Client: The residue that stands out at this site is an arginine in a loop of the target, faced by two aspartates on a nanobody. The target is an AMP-binding protein from Nocardia, possibly one domain of it, from a family best known for activating carboxylic acids with ATP. Its sequence is: ARVNRLARTLIARGVGPEDRVALALRRGVDLVVAMYAVARAGGAYVPVDPDQAAERTDYILRTAAPVLVLTDRATGFTSDIAPVLAVDGAEVAVTPPAPVTDADRL
The nanobody we start from is: QVQLQESGGGLVQPGGSLTLSCAASGYTSGIFIVGWFRQAPGKENEGVAAIDIDNGEATYADSVKGRFTISRDNAKDTVYLRMNSLKPEDTAIYYCASFVEDPGTFTAKPYWGQGTQVTVSS

Backbone model:
């Protein structure tokens, strides 16, 4: 799980201080990586239990209006309410791993 | 506010073992997950292991599964990373991070230790 690549991906998608990123991940290494990456990008996260019924997860997503939902391939969360990105997917894998600095977030 | 102190790093031969400690102080009751990260020279920061504080379940990066074990001693507010069968590619500065949930805002506030060096070399 690669923190810098994920943070760079979030910044490239325009995630910033006023944006929410939903985290549809089970508690584990991928969740801590995602929380750290969102914090490095300057955004805020919205936890979503991916094992809840779709009605409940849809309500949370419609209410929070995140700009992006993070999941992983093992969880496989899907939604038509917001774009979904797998933290272990191809887009993150090809993003340059340069360290994110405080200047990148300002 | 949470303060973290890592310890237990050092020089070890390939195949050796080390146990890292991450001792927390301050507002430790709000911690819901603790993770270990590592950064090798010239490489990006990598998540290594995490432990769910509520139920004690541990997860690992593929590169360390079967060799590393994360655990928590709740009485001491300390998380451990037992590292067995160490390889030269495990050489890195290891950091622990604790994550404290703010129930009013959904934000998690990360707290970091200063890091402890692990060097695996013959």
């Amino acid at each position: 799980a690669r923190v810098n690549r994920l943070a760079r991906t979030l910044i490239a998608r325009g995630v910033g201080p006023e944006d929410r990123v939903a985290l549809a991940l089970r508690r584990g290494v991928d969740l801590v990586v995602a929380m750290y990456a969102v914090a490095r990008a300057g955004g805020a996260y919205v936890p979503v239990d991916p094992d809840q019924a779709a009605e409940r997860t849809d309500y949370i997503l419609r209410t929070a209006a995140p700009v992006l939902v993070l999941t992983d391939r093992a969880t496989g969360f899907t939604s038509d309410i917001a774009p979904v990105l797998a933290v272990d997917g191809a887009e993150v894998a090809v993003t340059p791993p340069a360290p994110v600095t405080d200047a990148d977030r300002l | 506010q949470v303060q973290l102190q890592e310890s237990g790093g050092g020089l070890v031969q390939p195949g050796g073992s080390l146990t890292l400690s991450c001792a927390a102080s301050g507002y430790t009751s709000g911690i819901f997950i603790v993770g270990w990260f590592r950064q090798a020279p010239g490489k990006e920061n990598e998540g290594v292991a995490a432990i769910d504080i509520d139920n004690g379940e541990a997860t690992y990066a593929d590169s360390v599964k079967g060799r590393f074990t994360i655990s928590r001693d709740n009485a001491k507010d300390t998380v451990y990373l037992r590292m067995n069968s160490l390889k030269p590619e495990d050489t890195a500065i290891y950091y622990c991070a604790s994550f404290v949930e703010d129930p009013g805002t959904f934000t998690a506030k990360p707290y970091w230790g200063q890091g402890t060096q692990v060097t695996v070399s013959s």

Consultant: Numbering runs straight along each chain, so it won't match the usual antibody schemes. What we say about binding here, structures and outcomes alike, is computed, not measured.

Client: How does the starting design sit on the target in the model?

Consultant: The arginine is target R27. Binder D52 and D54, both in CDR2, form predicted salt bridges with it. F32 and I33 in CDR1 also pack on R27, while F99 in CDR3 covers the greasy pair V32 and M35 on a target helix. T59, beside CDR2, hydrogen-bonds to the backbone of V29. A108 in CDR3 uses its own backbone to hydrogen-bond with Y45 on a target strand. Framework residues F37, E44 and W112 add contacts around V3, N4 and Y36.

Client: Step 1 makes two substitutions late in CDR3, F106L and T107S. What do they do?

Consultant: The modelled interface improves, and both are carried into the current lead. The contacts don't show why. F106 only grazes target Y45 and P47, and L106 grazes P47 alone. Residue 107 touches Y45 lightly as threonine and as serine.

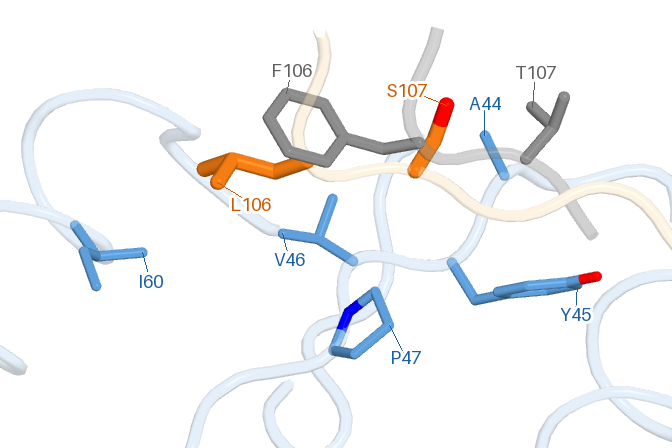
F106L and T107S, old side chains gray, new ones orange, and target residues including Y45, P47 and I60 blue. The close-ups each come from a single predicted structure, whose polar contacts are dashed; the text counts only contacts that most of the models share.

Client: Step 2 pairs I33L in CDR1 with S107I in CDR3. Does the lead change?

Consultant: No, the modelled interface deteriorates, and the current lead stays. I33 packs on target R27, G28 and V32; L33 keeps R27 and V32 but trades G28 for L31. I107 brushes R20, Y45 and V46 where S107 met only Y45. Elsewhere, binder N45 loses a backbone hydrogen bond with V3, and A50 loses V32. Those losses may outweigh the new contacts, but the pair can't be separated here.

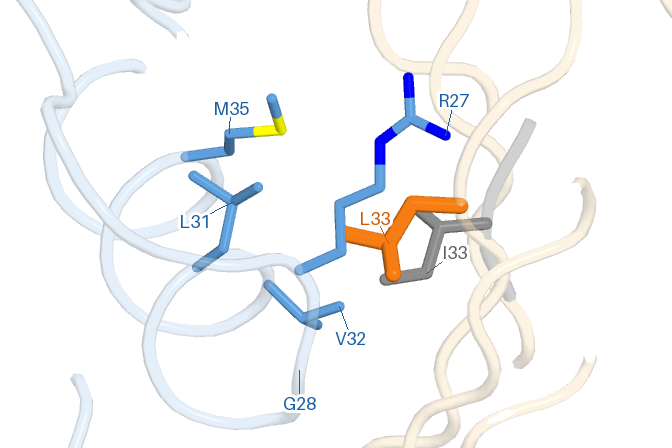
I33L, with target residues R27, G28, L31, V32 and M35.

Client: Step 3 goes to CDR2 with A50G and D52E. One trims a side chain, the other keeps an acid but lengthens it. How does that fare?

Consultant: The modelled interface deteriorates sharply, with no reliable placement left, so neither is kept. In the current lead, A50 packs on target G28, V29 and V32, and D52 holds its salt bridge with R27. Glycine gives up the small greasy contact, and glutamate's extra length may not suit the spot even though the charge is the same. Either could be responsible.

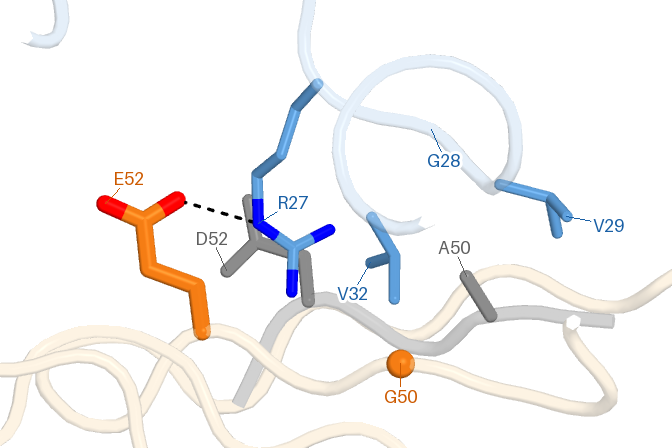
A50G and D52E, with target residues R27, G28, V29 and V32.

Client: Step 4 combines G35P in CDR1 with F99V in CDR3. What is the result?

Consultant: A large loss: the modelled interface deteriorates until the binding pose is no longer trustworthy. The lead is unchanged. G35 merely skims target V32, whereas F99 packs on V32 and M35. Valine is smaller and not aromatic, so it probably covers that pair less well, though the rigid proline may also contribute.

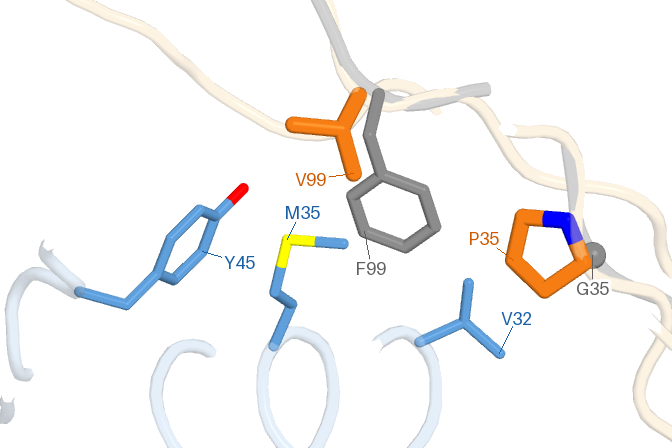
F99V and G35P laid onto the earlier design's pose, with target residues V32, M35 and Y45.

Client: Step 5 makes four substitutions: G35K in CDR1, and A108G, K109S and P110I in CDR3. Where does that leave us?

Consultant: With the same lead, because the modelled interface deteriorates badly and the predicted pose becomes uncertain. A108 is the main contact affected, packing on target Y45 and hydrogen-bonding to it through the backbone. K109 and P110 touch Y45 only lightly, and P110 also reaches A39. Glycine removes the small side chain that packs on Y45, which may hurt, but four simultaneous changes hide the cause.

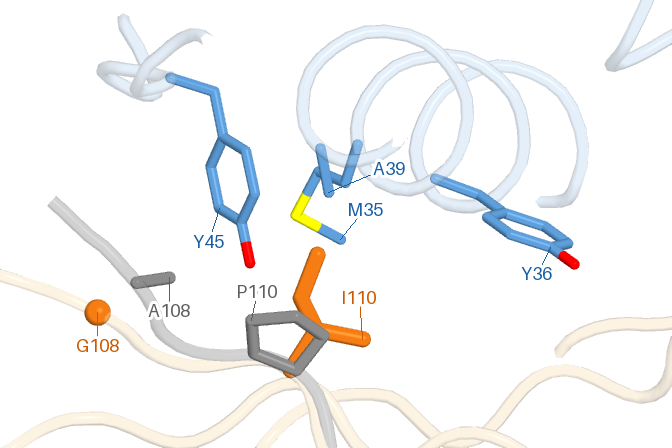
P110I and A108G laid onto the earlier design's pose, with target residues M35, Y36, A39 and Y45.

Client: Step 6 tries F99Y and A108M, both in CDR3. The first adds a hydroxyl to the ring, the second a longer greasy chain. Any effect?

Consultant: A heavy one: the modelled interface deteriorates far below the current lead, which stands. F99 packs on target V32 and M35, and A108 on Y45. Tyrosine is still aromatic, so losing the ring can't be the reason. The old contacts don't say which substitution does the damage.

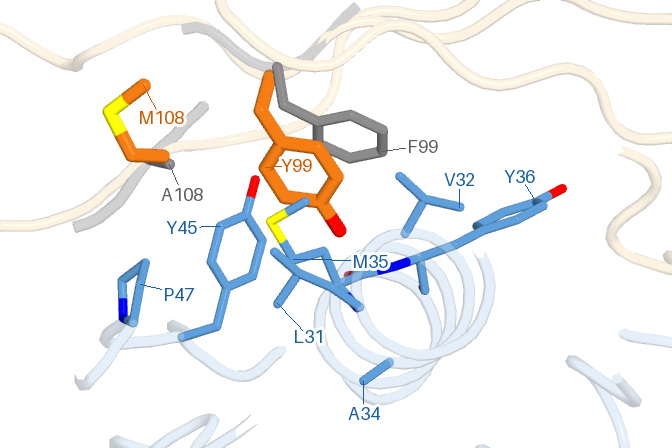
F99Y and A108M laid onto the earlier design's pose, with target residues including V32, M35, Y36 and Y45.

Client: Step 7 puts an acid in CDR1 with F32E and a large ring in CDR3 with K109W. Is an acid near R27 helpful?

Consultant: Not in this pairing. The modelled interface deteriorates greatly, and both substitutions are dropped. F32 packs on target R27 and M35, while K109 barely reaches Y45. Glutamate has the right charge for R27, but it is polar and lacks the ring, so it probably can't replace phenylalanine's greasy contact. K109W may share the blame.

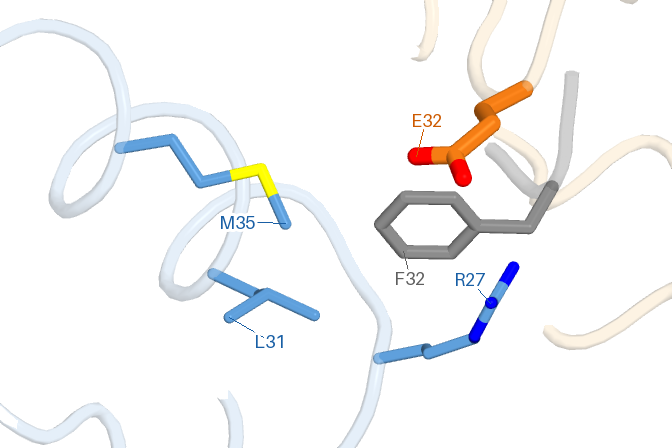
F32E, with target residues R27, L31 and M35.

Client: Step 8 places two isoleucines in CDR3, E101I and S107I. What follows?

Consultant: The modelled interface deteriorates by a wide margin, leaving no dependable pose, and the current lead holds. The contacts at stake are slight: E101 lies near target R27, and S107 near Y45. They don't explain so large a drop. S107I has now been in two losing steps, with a different partner each time.

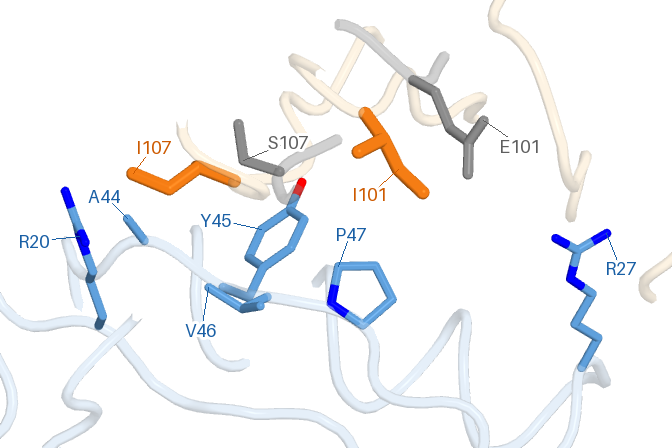
S107I and E101I, with target residues including R20, R27, Y45 and P47.

Client: Step 9 joins F99I and P110L, again in CDR3. Can an aliphatic side chain do the work at 99?

Consultant: The predictions give no support for it. The modelled interface deteriorates severely, and the lead is kept. F99 packs on target V32 and M35, while P110 has only light contact with A39 and Y45. As with valine, isoleucine lacks the flat ring, which probably weakens the cover over V32 and M35. P110L remains a possible culprit.

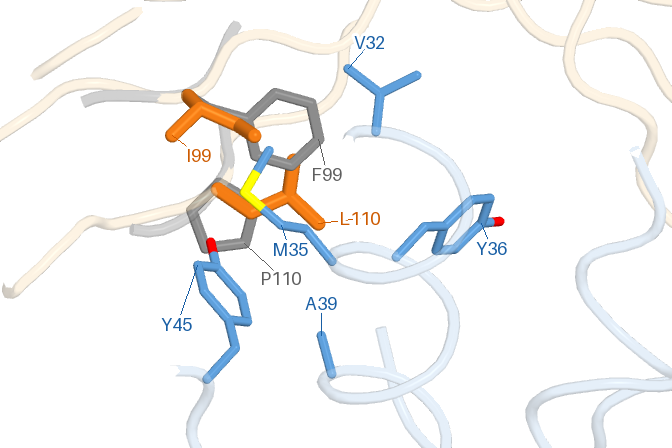
F99I and P110L laid onto the earlier design's pose, with target residues V32, M35, Y36, A39 and Y45.

Client: Step 10 uses T59S beside CDR2 and A108Y in CDR3. How do they compare with the lead?

Consultant: The modelled interface stays about level, so the current lead is retained without them. S59 still packs on target G28 and hydrogen-bonds to the backbone of V29, probably because serine keeps threonine's hydroxyl. Y108 holds the backbone hydrogen bond to Y45 and adds packing on M35, with no overall gain.

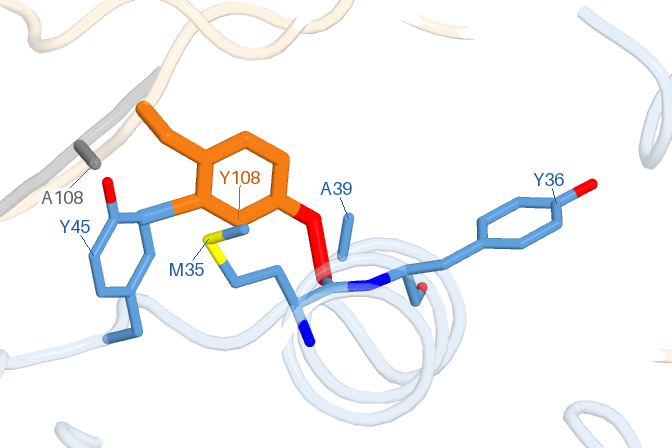
A108Y, with target residues M35, Y36, A39 and Y45.

Client: Step 11 is broader: D52Q and T59L around CDR2, E101Y and L106W in CDR3. What happens?

Consultant: The modelled interface deteriorates, though a pose survives in shifted form. None of the four is adopted. Y101 gains a good deal, packing on target L31, M35 and P47 and hydrogen-bonding to the backbones of L23 and V48, and W106 packs on T63. But Q52 has no steady contact, and L59 swaps the V29 hydrogen bond for packing on V32. I33 also loses R27 and G28. Neutral glutamine can't form a salt bridge with R27, a likely part of the cost.

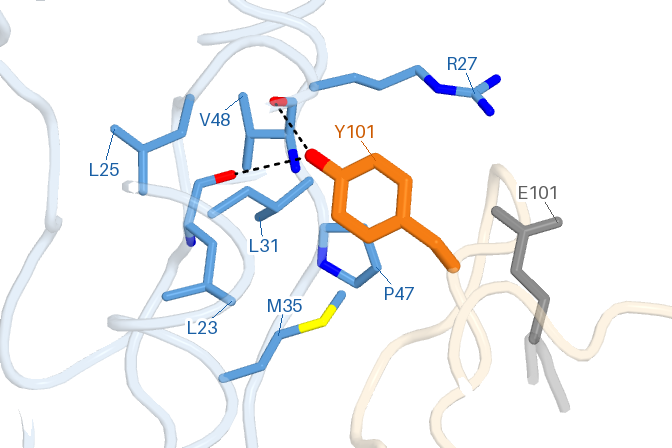
E101Y, with target residues including L23, L31, M35, P47 and V48.

Client: Step 12 has four CDR3 substitutions: F99W, G104R, L106F and S107T. The last two restore the starting residues. Where does it land?

Consultant: The modelled interface improves, and all four enter the current lead. W99 keeps target V32 and M35, and adds packing on Y45 and a hydrogen bond to it. F106 now packs on Y59, I60 and T63, where L106 only skimmed P47. T107 has light contacts with R20, Y45, V46 and P47, and R104 has no steady contact. The larger rings at 99 and 106 plausibly help by covering more greasy surface, but the four aren't separated. F32 does lose M35, and E44 loses P97.

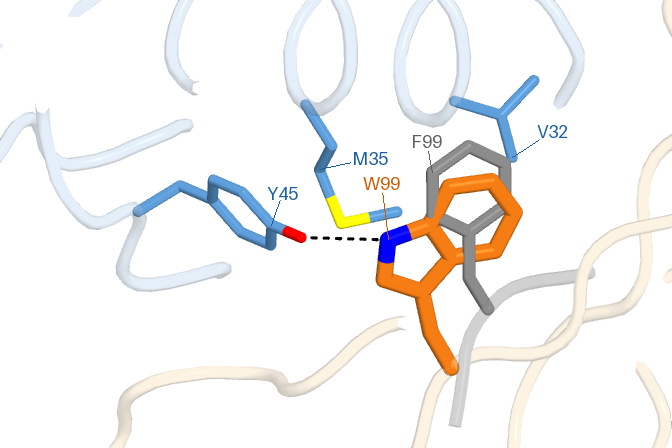
F99W, with target residues V32, M35 and Y45.

Client: Step 13 enlarges a CDR2 side chain with A50L and adds A108T in CDR3. Is there room?

Consultant: Perhaps not. The modelled interface deteriorates drastically, and the lead is untouched. A50 packs on target G28, V29 and V32, and A108 pairs backbone to backbone with Y45 while packing on Y45 and P47. Leucine may be too bulky for the place alanine fills, but A108T could also be at fault.

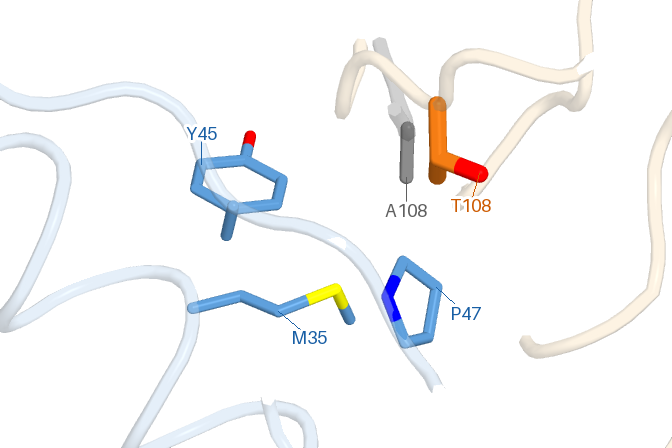
A108T laid onto the earlier design's pose, with target residues M35, Y45 and P47.

Client: Step 14 repeats A50L, now beside A108Y, which we met in step 10. Does the new partner matter?

Consultant: It brings no rescue. The modelled interface again deteriorates profoundly, and the lead stays put. The contacts at risk are the same: A50 on target G28, V29 and V32, and A108 on Y45 and P47. Since A108Y held level in step 10, suspicion leans towards the bulk of A50L. That is only an inference, because the lead has changed since then.

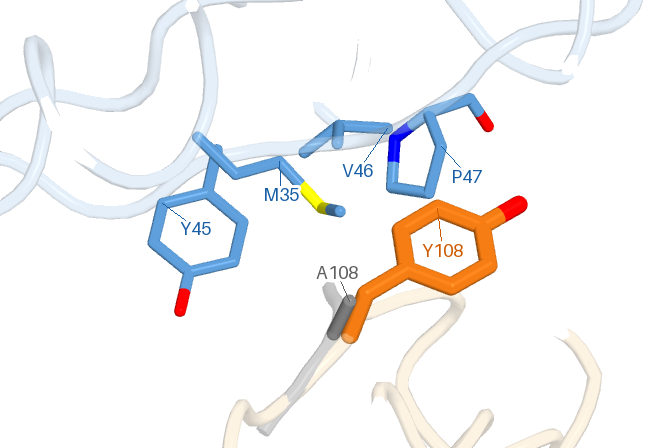
A108Y laid onto the earlier design's pose, with target residues M35, Y45, V46 and P47.

Client: Step 15 changes F32T in CDR1, D52R and D54N in CDR2, and T105N in CDR3. What does the model make of that?

Consultant: The modelled interface deteriorates very strongly, and nothing is carried forward. F32 packs on target R27 and P47, D52 and D54 both form salt bridges with R27, and T105 only grazes A64. Arginine at 52 would set like charges against each other, and neutral asparagine can't keep a salt bridge, so lost charge pairing is a likely cause. F32T may add to it.

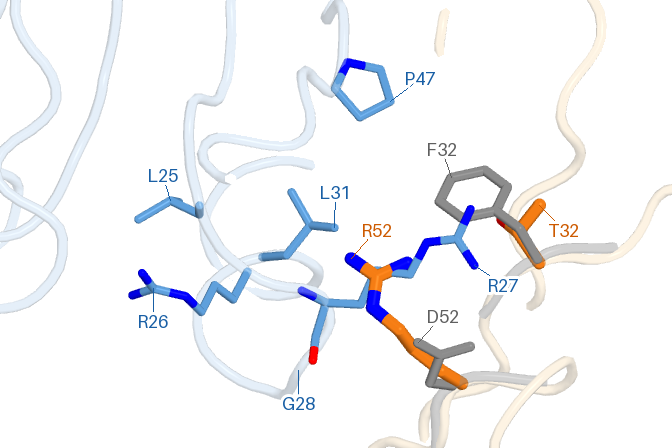
D52R and F32T laid onto the earlier design's pose, with target residues including R27, G28, L31 and P47.

Client: Step 16 is narrower, with D54T and T59V in and beside CDR2. D52 stays. Is one aspartate enough?

Consultant: The step doesn't suggest so: the modelled interface deteriorates heavily, and the lead survives as it was. D54 has its own salt bridge with target R27, and T59 packs on G28 and hydrogen-bonds to the backbone of V29. Threonine has no charge to offer R27, and valine has no hydroxyl to bond with V29. Either loss could matter, and they come together.

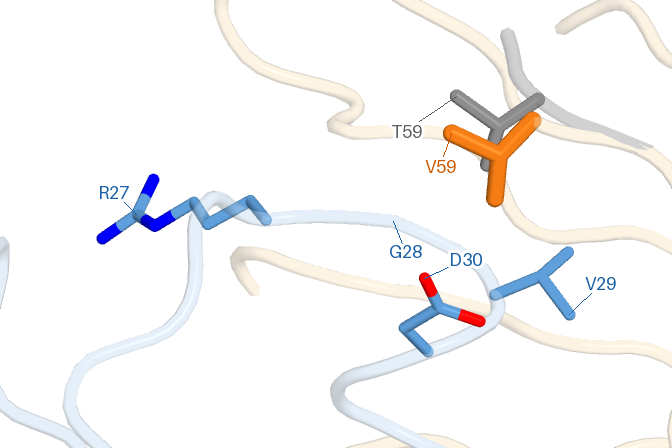
T59V laid onto the earlier design's pose, with target residues R27, G28, V29 and D30.

Client: Step 17 brings back I33L in CDR1 and E101I in CDR3, this time together. Each has appeared before beside S107I. What now?

Consultant: The modelled interface improves, and both join the current lead. L33 packs on target R27, L31 and V32, exchanging G28 for L31 as before. I101 packs on P47, which E101 merely brushed, and a greasy side chain plausibly suits that proline better than an acid. E44 gains a hydrogen bond to the backbone of R2, while F37 loses V33 and A50 loses V32. The two gains can't be credited separately, but neither substitution is harmful in every setting.

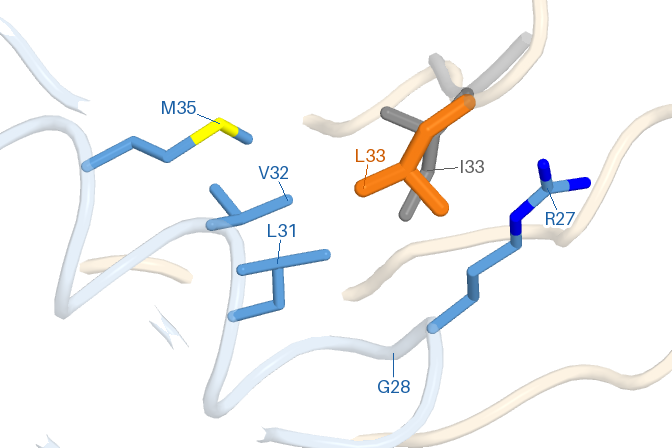
I33L, with target residues R27, G28, L31, V32 and M35.

Client: Step 18 makes four substitutions: F32G in CDR1, D54T and T59S around CDR2, and P110S in CDR3. How does it turn out?

Consultant: The modelled interface deteriorates enormously, with no credible pose, so all four are discarded. F32 packs on target R27 and P47, and D54 has its salt bridge with R27. Glycine has no side chain to pack and threonine no charge, so both losses are plausible causes. T59S is a weaker suspect, since it held level in step 10, and P110 only touches Y45 lightly.

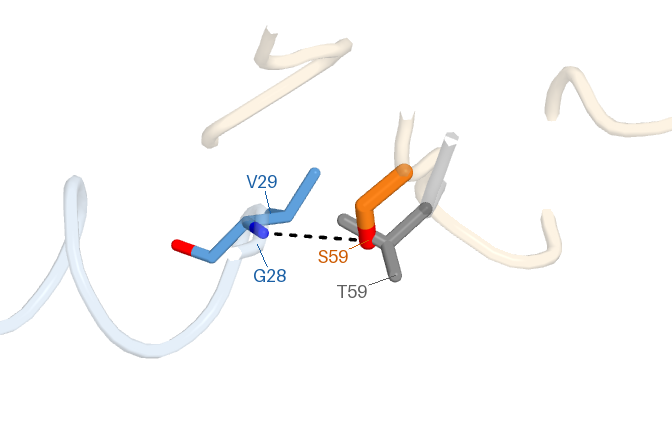
T59S, with target residues G28 and V29.

Client: Which design finishes best overall, and how does it differ from the start?

Consultant: The one from step 17, whose modelled interface is far better than the starting design's. It differs by I33L, F99W, E101I and G104R; positions 106 and 107 are back to their original residues. Its sequence is: QVQLQESGGGLVQPGGSLTLSCAASGYTSGIFLVGWFRQAPGKENEGVAAIDIDNGEATYADSVKGRFTISRDNAKDTVYLRMNSLKPEDTAIYYCASWVIDPRTFTAKPYWGQGTQVTVSS

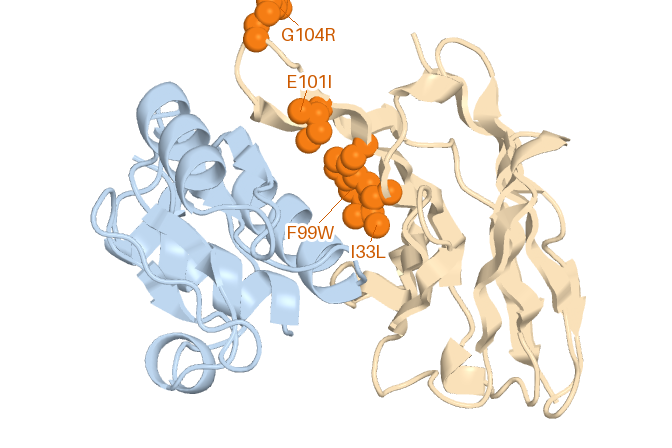
The whole final complex, target pale blue and binder pale orange, with the side chains that differ from the start shown as orange spheres.

Client: So what does this target want from a binder?

Consultant: First, the predictions favor acids facing target R27. D52 and D54 both pair with it, and every step that alters either one loses, even when glutamate keeps the charge at 52. Those substitutions always came with others, so the lesson is strong but not isolated.

Next, they favor rings over the greasy patches. At 99, tryptophan covers V32, M35 and Y45 in the best design, while valine, isoleucine and tyrosine all appear in losing steps. A ring alone is therefore no guarantee. F32 should stay, as glutamate, threonine and glycine each come with a collapse. F106 suits Y59, I60 and T63 in the final setting, and aliphatic L33 and I101 suit L31, V32 and P47, at least together.

Client: And where should a designer hold back?

Consultant: Keep position 50 small but not bare: alanine fits against G28 and V29, while steps with glycine or leucine fail. Keep a hydroxyl at 59 for the V29 backbone; serine can stand in for threonine, but leucine and valine come with losses. Leave A108 alone, since its backbone bonds with Y45 and no replacement brings a gain. Avoid isoleucine at 107, which loses with two different partners. G35, K109 and P110 are also safer untouched, though their own effects are never isolated. R104 has no steady contact, so its value stays unexplained.